Target: TPM domain-containing protein from Omnitrophica bacterium; the sequence may be one domain of it.

Target sequence: MKDLKHFFTTEDRTFILEAIREAERKTSAEIRVHLENKAGEDIARSASETFLKTGMRKTILRNGVLFFLAVEDRQFVVMGDDGIDSRVPDGFWDEVRDVVADHFRTGLIAMGLAEGIRLAGDQLAKHFPRRMGDVNELPDAISYGDE

Starting binder: QKKKIKPKPKPKSSNYRRLNKIGFDWDNPERVITFTVEISENGDLLLYAYDKDGKLIEVAEYKKIQ

The two are predicted to dock like this:
Amino acid sequence: MKDLKHFFTTEDRTFILEAIREAERKTSAEIRVHLENKAGEDIARSASETFLKTGMRKTILRNGVLFFLAVEDRQFVVMGDDGIDSRVPDGFWDEVRDVVADHFRTGLIAMGLAEGIRLAGDQLAKHFPRRMGDVNELPDAISYGDE
Amino acid sequence: QKKKIKPKPKPKSSNYRRLNKIGFDWDNPERVITFTVEISENGDLLLYAYDKDGKLIEVAEYKKIQ
Repeated sequence: MKDLKHFFTTEDRTFILEAIREAERKTSAEIRVHLENKAGEDIARSASETFLKTGMRKTILRNGVLFFLAVEDRQFVVMGDDGIDSRVPDGFWDEVRDVVADHFRTGLIAMGLAEGIRLAGDQLAKHFPRRMGDVNELPDAISYGDE
Repeated sequence: QKKKIKPKPKPKSSNYRRLNKIGFDWDNPERVITFTVEISENGDLLLYAYDKDGKLIEVAEYKKIQ
């Protein structure tokens, strides 16, 4: 098993975390990144189980977003709770995917995540604006499958 | 256990919650798969996979989330 915690350099991790913090300053949506080595038999199942296990469903507005990477399989999923789909315009997920894919295509994984996170945060802020006194409902912004 | 089932109409009015997903292969980003997930009271997953044109191509059932 590869050392997932070193897939990103410290600089990459800081870059991603700053994008998350920037987005969460504008929106009440909770944004998480999760790394796995392999997605198993079905990446959709793995991402769904991770979404549930990390407590993403505990958000009051059902507006959690997960960016899921299977680094050895070189696969990516972005997913969100059903509170998001009732509010965002058609094509929202496609736009996030396109930004991330454009960067991943050239090997810029951390940049792709950060840009996808910023795009999602800007759109989510329109429908789930951050309110004064809002607290982060979820514990950690980046998690790893070997934890 | 994964249980493949043939594509069928949308799920019946069960106690479910939809998660929208979009994924791709890093080496082939044009290979886009969209998923929706139904989660039952028991924690079973019913995953609906769609191609880039929105056509339902697979329904998979996974029992019990750990």

Every structure and every effect on binding described here is computed from models, and none has been tested at the bench.

### Mutant 1: positions 17 and 26

Two changes go into the starting binder: R to W at position 17, in the first strand, and W to Y at position 26, in the loop after it. The affinity conferred by the pair is predicted to trail that of the starting binder, which stays the best design so far. The original R17 pairs with the target's D81 and bonds to the backbone of its R57, while W26 fills a pocket lined by the target's F7, L69, V71, F104 and I109. Neither new side chain has a dependable modeled position. Losing charge at 17 and hydrophobic bulk at 26 may both hurt; the pair cannot separate them.

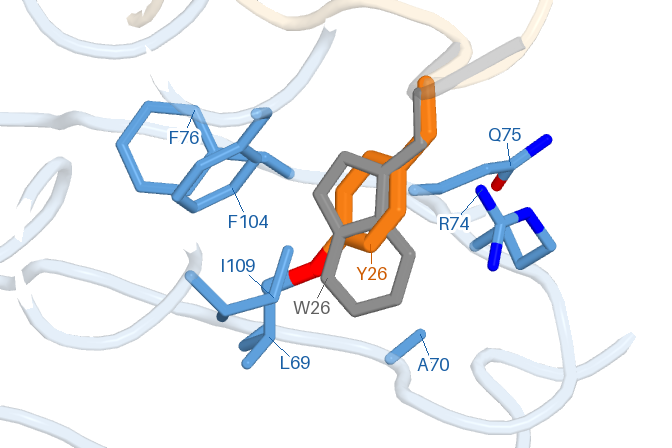
Close-up of W to Y at position 26, with the old side chain gray, the new one orange and the target's residues, including L69, R74, F104 and I109, in blue. Dashes in these pictures mark polar contacts in a single prediction; the text follows the consensus of the predictions, so the two can differ.

### Mutant 2: positions 25 and 43

The starting binder now takes D to N at position 25, near the end of strand 1, and G to D at position 43, in strand 3. Bottom line on this pair: predicted binding about unchanged, so neither change is carried forward. N25 only grazes the target's R74, much as D25 did. D43 gains a salt bridge with the target's R57 and rests against L52, where G43 had no steady contact. The new charge pairing is sensible chemistry, yet it brings no predicted gain here.

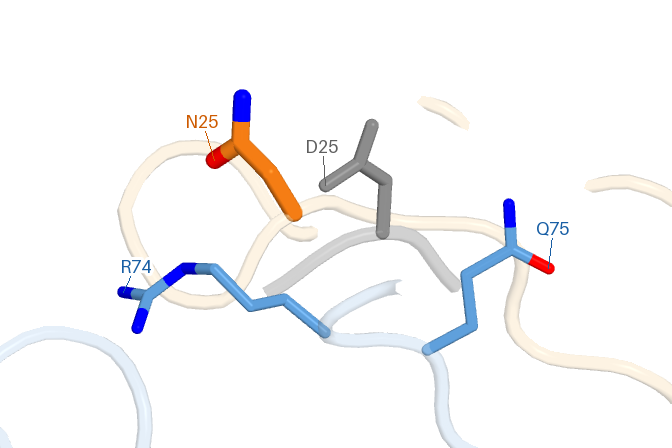
Close-up of D to N at position 25, with the target's R74 and Q75.

### Mutant 3: position 26

A single change, W to F at position 26, is made in the starting binder. The binding call against the target is a predicted loss, and W26 stays. This mutant isolates the position: even another aromatic ring is a poor substitute. F26 has no reliable modeled placement, so its contacts are unknown. The likely reason is size, since F is smaller than the W that fills the target's pocket between L69, F104 and I109.

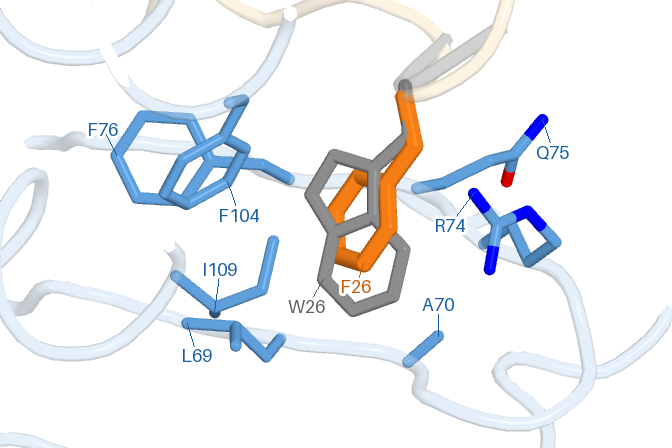
Close-up of W to F at position 26, with target residues including L69, R74, F104 and I109.

### Mutant 4: positions 17, 26 and 47

Three changes enter the starting binder together: R to H at position 17, W to I at position 26, and L to W at position 47, in strand 3. The binder bearing them is predicted to stick to the target worse than the best design so far, and all three are dropped. L47 originally packs against the target's A44 and R45. None of the new side chains is placed with confidence. I26 lacks the aromatic surface of W, which fits the loss already seen with F there, but the shares of the other two changes stay unknown.

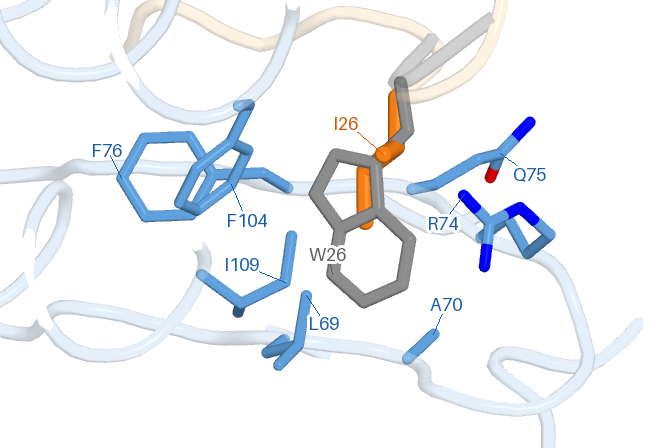
Close-up of W to I at position 26, with target residues including L69, R74, F104 and I109.

### Mutant 5: positions 32 and 49

V to F at position 32, in a loop, joins A to K at position 49, in strand 3. Interface strength for this pair is likely better than that of the starting binder, so both changes are carried forward. F32 keeps V32's contact with the target's R97. K49 forms a salt bridge with the target's D42, where A49 touched nothing steadily. That opposite-charge pairing is a plausible source of the gain, though the changes are not tested apart.

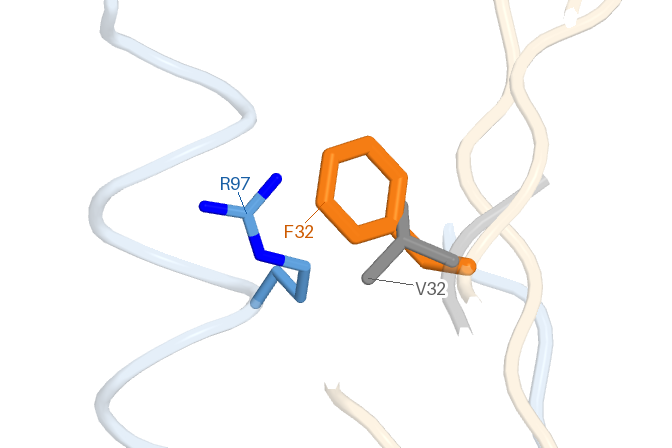
Close-up of V to F at position 32, with the target's R97.

### Mutant 6: position 17

On the new best design, R changes to H at position 17. One would expect this mutant to bind the target about as tightly as the best design so far, and R17 is kept. In this model of the best design, R17 scarcely meets the target's D82. H17 bonds to the target's R57, R62 and D82 and packs on R57. These extra contacts bring no predicted gain, and the contacts alone do not say why.

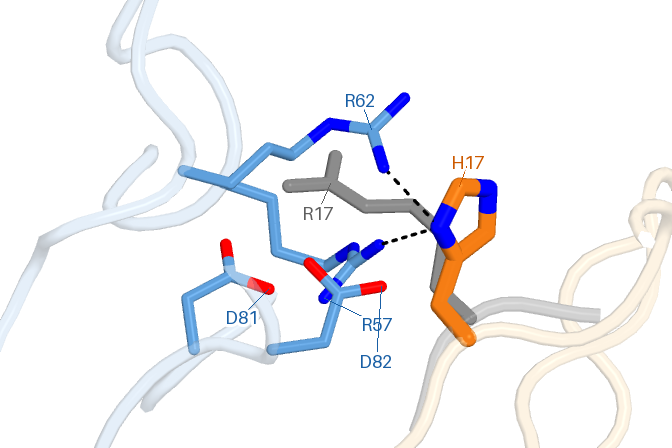
Close-up of R to H at position 17, with the target's R57, R62, D81 and D82.

### Mutant 7: positions 27, 35 and 65

The best design so far takes D to Y at position 27, in the loop beside W26; F to Y at position 35, in strand 2; and I to E at position 65, near the chain's end. The affinity conferred by the three together is predicted to trail that of the best design, and none is kept. Y27 swaps D27's salt bridge with the target's R74 for a hydrogen bond and packing. Y35 still meets A44 but leaves V77, and E65 has no steady contact. The whole binding pose also shifts, so no single change can be blamed.

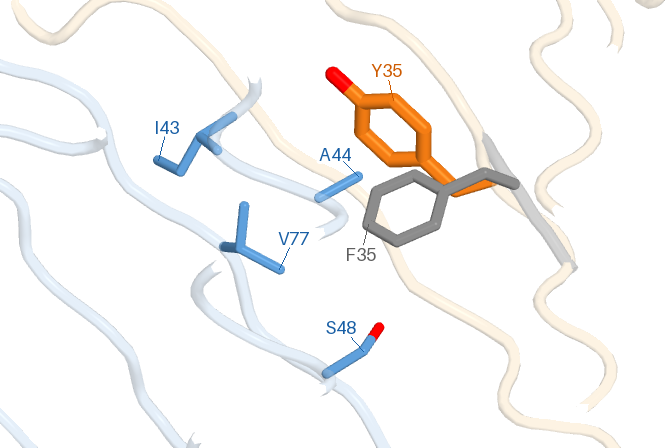
Close-up of F to Y at position 35, with the target's I43, A44, S48 and V77.

### Mutant 8: positions 18, 29 and 49

This mutant combines R to I at position 18 in strand 1, P to V at position 29 in a loop, and K to F at position 49 in strand 3. Bottom line: much poorer predicted binding, and the best design so far stands. K49 had paired with the target's D42 and P29 had packed on A101, while R18 had no steady contact. All three replacements lack a trustworthy position. F49 cannot supply the positive charge that K49 offers D42, a possible part of the loss.

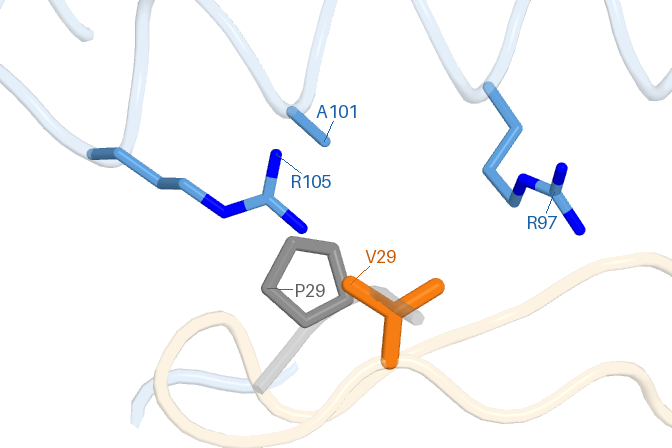
Close-up of P to V at position 29, with the target's R97, A101 and R105.

### Mutant 9: positions 26, 35 and 62

W to M at position 26, F to I at position 35 and Y to R at position 62, in strand 4, are made together. The binding call is a large predicted loss, and all three are discarded. The old W26 fills its target pocket, F35 packs on A44 and V77, and Y62 bonds to D42 while resting on R45. The new side chains are not placed reliably. Flexible M26 replaces a broad aromatic ring, consistent with the earlier losses at 26, but the other two changes may contribute.

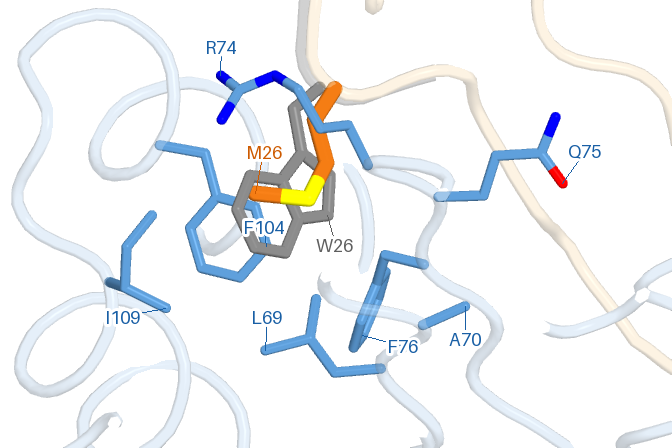
Close-up of W to M at position 26, with target residues including L69, R74, F104 and I109.

### Mutant 10: positions 18, 20 and 45

R to K at position 18 and N to L at position 20, both in strand 1, accompany L to H at position 45 in strand 3. The binder bearing them is predicted to stick about as well as the best design so far, which is retained. L20 gives up N20's hydrogen bond to the target's D85 but packs on D85 and W93. K18 gains backbone pairing with D82, and H45 keeps only light contact with the target's S48, E49 and L52. Gains and losses may offset one another.

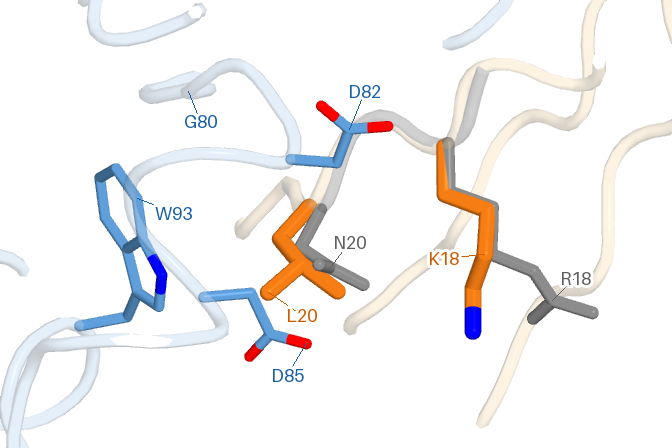
Close-up of N to L at position 20 and R to K at position 18, with the target's G80, D82, D85 and W93.

### Mutant 11: position 24

One change is made in strand 1: F to I at position 24. Interface strength is likely about equal to that of the best design so far, and F24 is kept. F24 packs on the target's F76, R97, V100 and A101 and pairs with F76 through the backbone. In the model, I24 only brushes Q75 and F76. So many lost contacts would suggest a penalty, and the model does not explain why none is predicted.

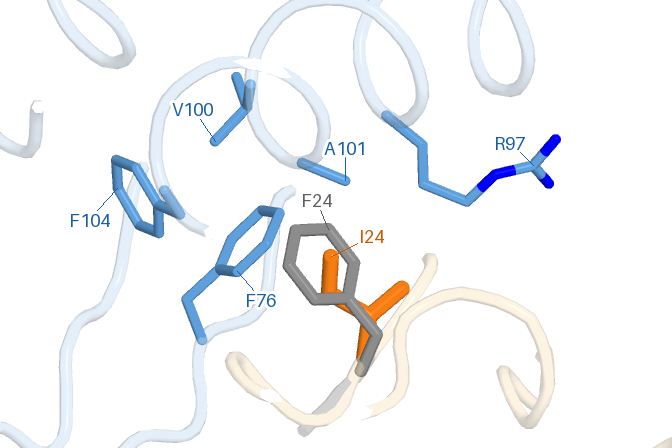
Close-up of F to I at position 24, with the target's F76, R97, V100, A101 and F104.

### Mutant 12: position 21

K changes to L at position 21, in the middle of strand 1. One would expect this mutant to bind the target far more tightly than the best design so far, and L21 is carried forward. K21 packs only on the target's M79; L21 reaches A44, V77 and M79. The likely reason is polarity: an uncharged, greasy side chain suits this hydrophobic patch better than a lysine. As the only change, it earns the predicted gain.

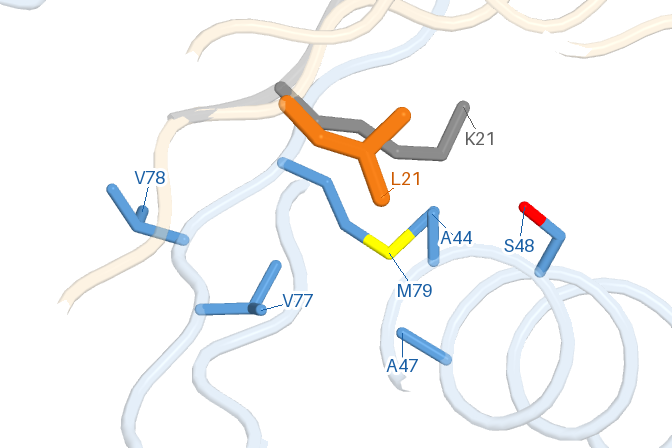
Close-up of K to L at position 21, with the target's A44, A47, S48, V77, V78 and M79.

### Mutant 13: positions 17, 24 and 32

The improved design receives R to N at position 17, F to M at position 24 and F to W at position 32. The affinity conferred by the three is predicted to be about equal to that of the best design so far, so it stays as it was. N17 loses R17's salt bridge with the target's D81, though its backbone now bonds to D82. M24 keeps the backbone pairing with F76 but loses the side-chain packing, and W32 still packs on R97. The contacts do not explain why these losses cost so little.

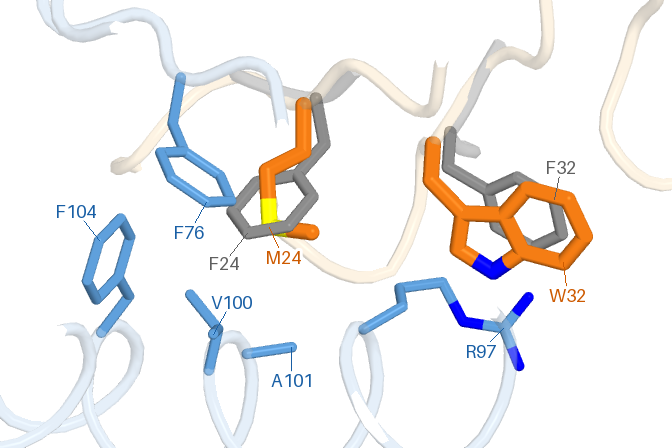
Close-up of F to M at position 24 and F to W at position 32, with the target's F76, R97, V100, A101 and F104.

### Mutant 14: positions 35 and 45

F to L at position 35 and L to S at position 45 are introduced together. Bottom line: poorer predicted binding, and both are dropped. L35 keeps F35's packing on the target's A44. S45 loses the light contact that L45 made with R45, S48, E49 and L52. A small polar side chain offers less hydrophobic surface there, which may contribute, but the pair does not isolate it.

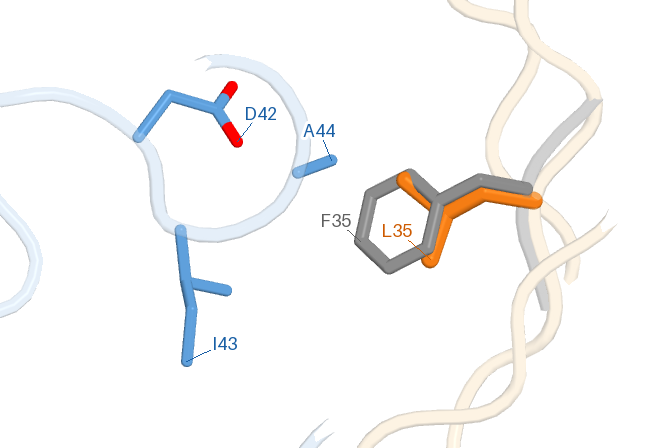
Close-up of F to L at position 35, with the target's D42, I43 and A44.

### Mutant 15: position 21

The recently gained L21 changes to W. The binding call is a large predicted loss, so L21 remains. W21 touches the same target residues, A44, V77 and M79, while the neighboring L19 loses its contact with S48. Being hydrophobic is therefore not enough at this position. The bulk of W may fit poorly where L fits well, though the listed contacts do not show a clash.

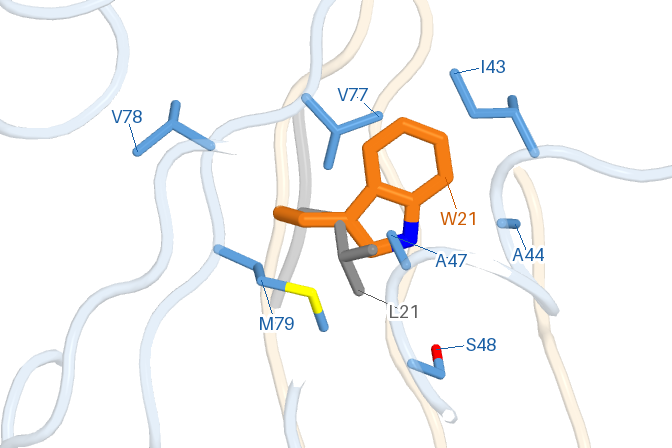
Close-up of L to W at position 21, with target residues including A44, S48, V77 and M79.

### Mutant 16: positions 29, 62 and 65

P to K at position 29, Y to W at position 62 and I to L at position 65 are made at once. The binder bearing them is predicted to stick far worse than the best design so far, and all are rejected. K29 pairs with the target's D102 but sits near the like-charged R105. W62 still packs on D42 and R45 without Y62's hydrogen bond to D42. L65 gains packing on E49. The lost polar contact at 62 may matter, but the group hides each change's share.

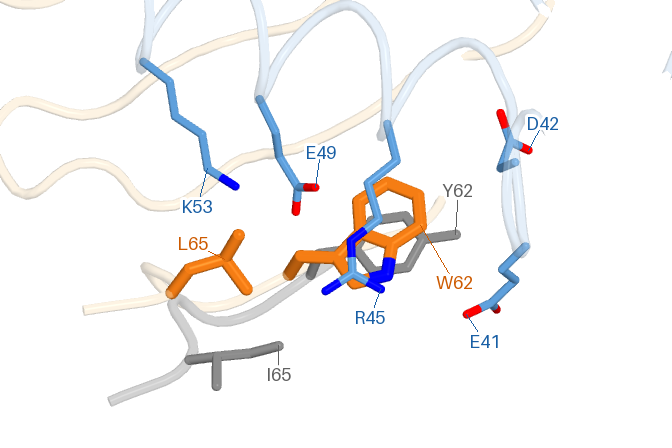
Close-up of Y to W at position 62 and I to L at position 65, with the target's E41, D42, R45, E49 and K53.

### Mutant 17: positions 24, 30 and 32

This mutant carries F to H at position 24, E to D at position 30, in the loop, and F to L at position 32. Interface strength is likely far worse than that of the best design so far, which is kept. H24 holds the backbone pairing with the target's F76 but no longer packs on V100 and F104. D30 loses E30's slight touch on R105, and L32 still packs on R97. A more polar ring at 24 may suit this greasy surface poorly; the combination leaves that unproven.

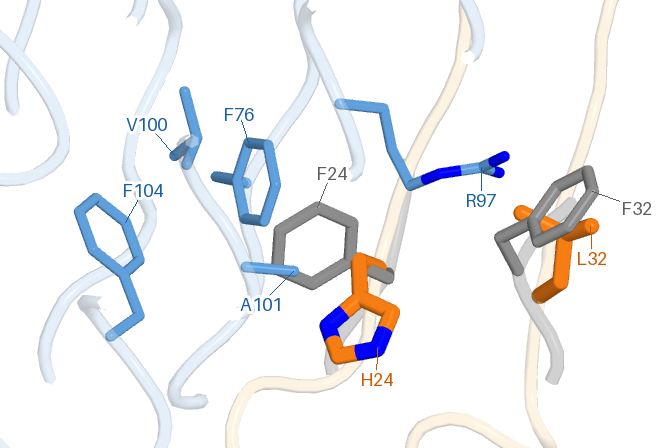
Close-up of F to H at position 24 and F to L at position 32, with the target's F76, R97, V100, A101 and F104.

### Mutant 18: positions 17, 19 and 27

R to V at position 17, L to F at position 19 and D to Y at position 27 are combined. One would expect this mutant to bind the target far more weakly than the best design so far, and none of its changes is carried on. V17 and Y27 give up salt bridges with the target's D81 and R74. F19 keeps M79 but loses S48, F51 and D81. Strand 1 also loses backbone bonds at R18 and N20. Removing two charge pairings is a plausible cost, shared in unknown measure with the change at 19.

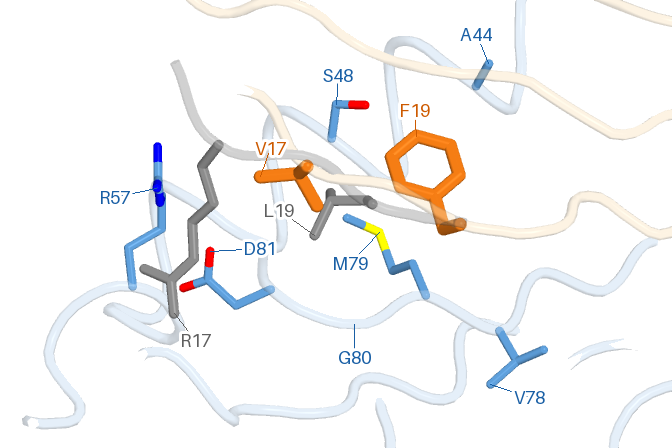
Close-up of L to F at position 19 and R to V at position 17, the old binder laid onto the new pose, with target residues including A44, R57, M79 and D81.

### Mutant 19: positions 20, 23 and 43

N to E at position 20 and G to A at position 23, both in strand 1, join G to D at position 43 in strand 3. The affinity conferred by the three is predicted to exceed that of the best design so far, and all are carried forward. E20 keeps the backbone pairing with the target's G80, yet its charge lies near the like-charged D85. A23 adds a light touch on I43. D43 forms a salt bridge with R57 and packs on L52, a plausible help, although a similar D43 brought no predicted gain in the second mutant. The source of the improvement stays open.

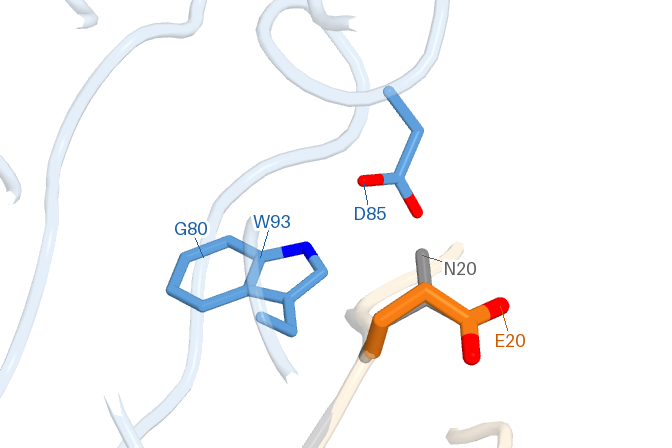
Close-up of N to E at position 20, with the target's G80, D85 and W93.

This last mutant is the best design overall, predicted to bind far better than the starting binder. It carries E20, L21, A23, F32, D43 and K49.

Final binder: QKKKIKPKPKPKSSNYRRLELIAFDWDNPERFITFTVEISENDDLLLYKYDKDGKLIEVAEYKKIQ

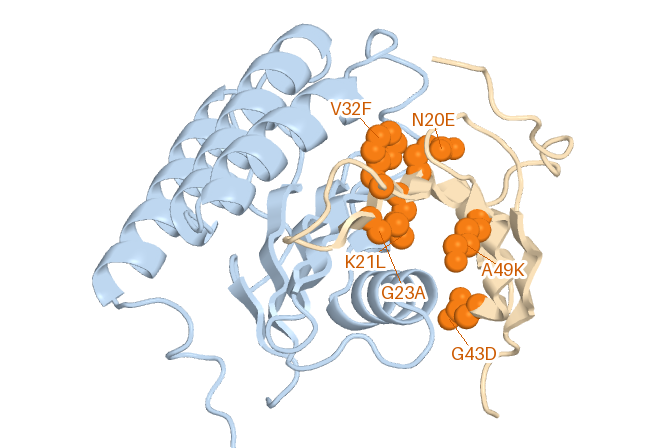
The whole final complex, with the target pale blue, the binder pale orange and the side chains that differ from the start shown as orange spheres.

### What this target wants from a binder

The predictions favor a first strand that pairs with the target's edge strand along G80, V78 and F76, with a hydrophobic side chain of the right size at its center. Position 21 gives the clearest lesson: L is favored over K, and W is strongly disfavored.

Position 26 wants W, to fill the pocket around the target's L69, F104 and I109. F alone is predicted to weaken binding, and the mutants containing Y, I or M there also lose. Position 24 is more forgiving: I is tolerated alone and M within a group, while H appears only in a group that fares far worse.

Charge is best matched to the target's own. K49 faces D42, D43 faces R57, and D27 faces R74, though no mutant tests these pairings alone. R17 can pair with D81, but H is tolerated there, so that contact does not look essential. Y62, which bonds to D42, and F35, which packs on A44, are prudent to keep; every mutant altering them loses, always alongside other changes. At 32, F arrives with a gain and W is tolerated in a group, but L appears only in a losing one.

The predictions advise against shrinking the W at 26, putting charge or excess bulk at 21, and trading away several charged contacts at once. They also caution against counting contacts: some mutants lose many at no predicted cost, and others keep them yet fare far worse.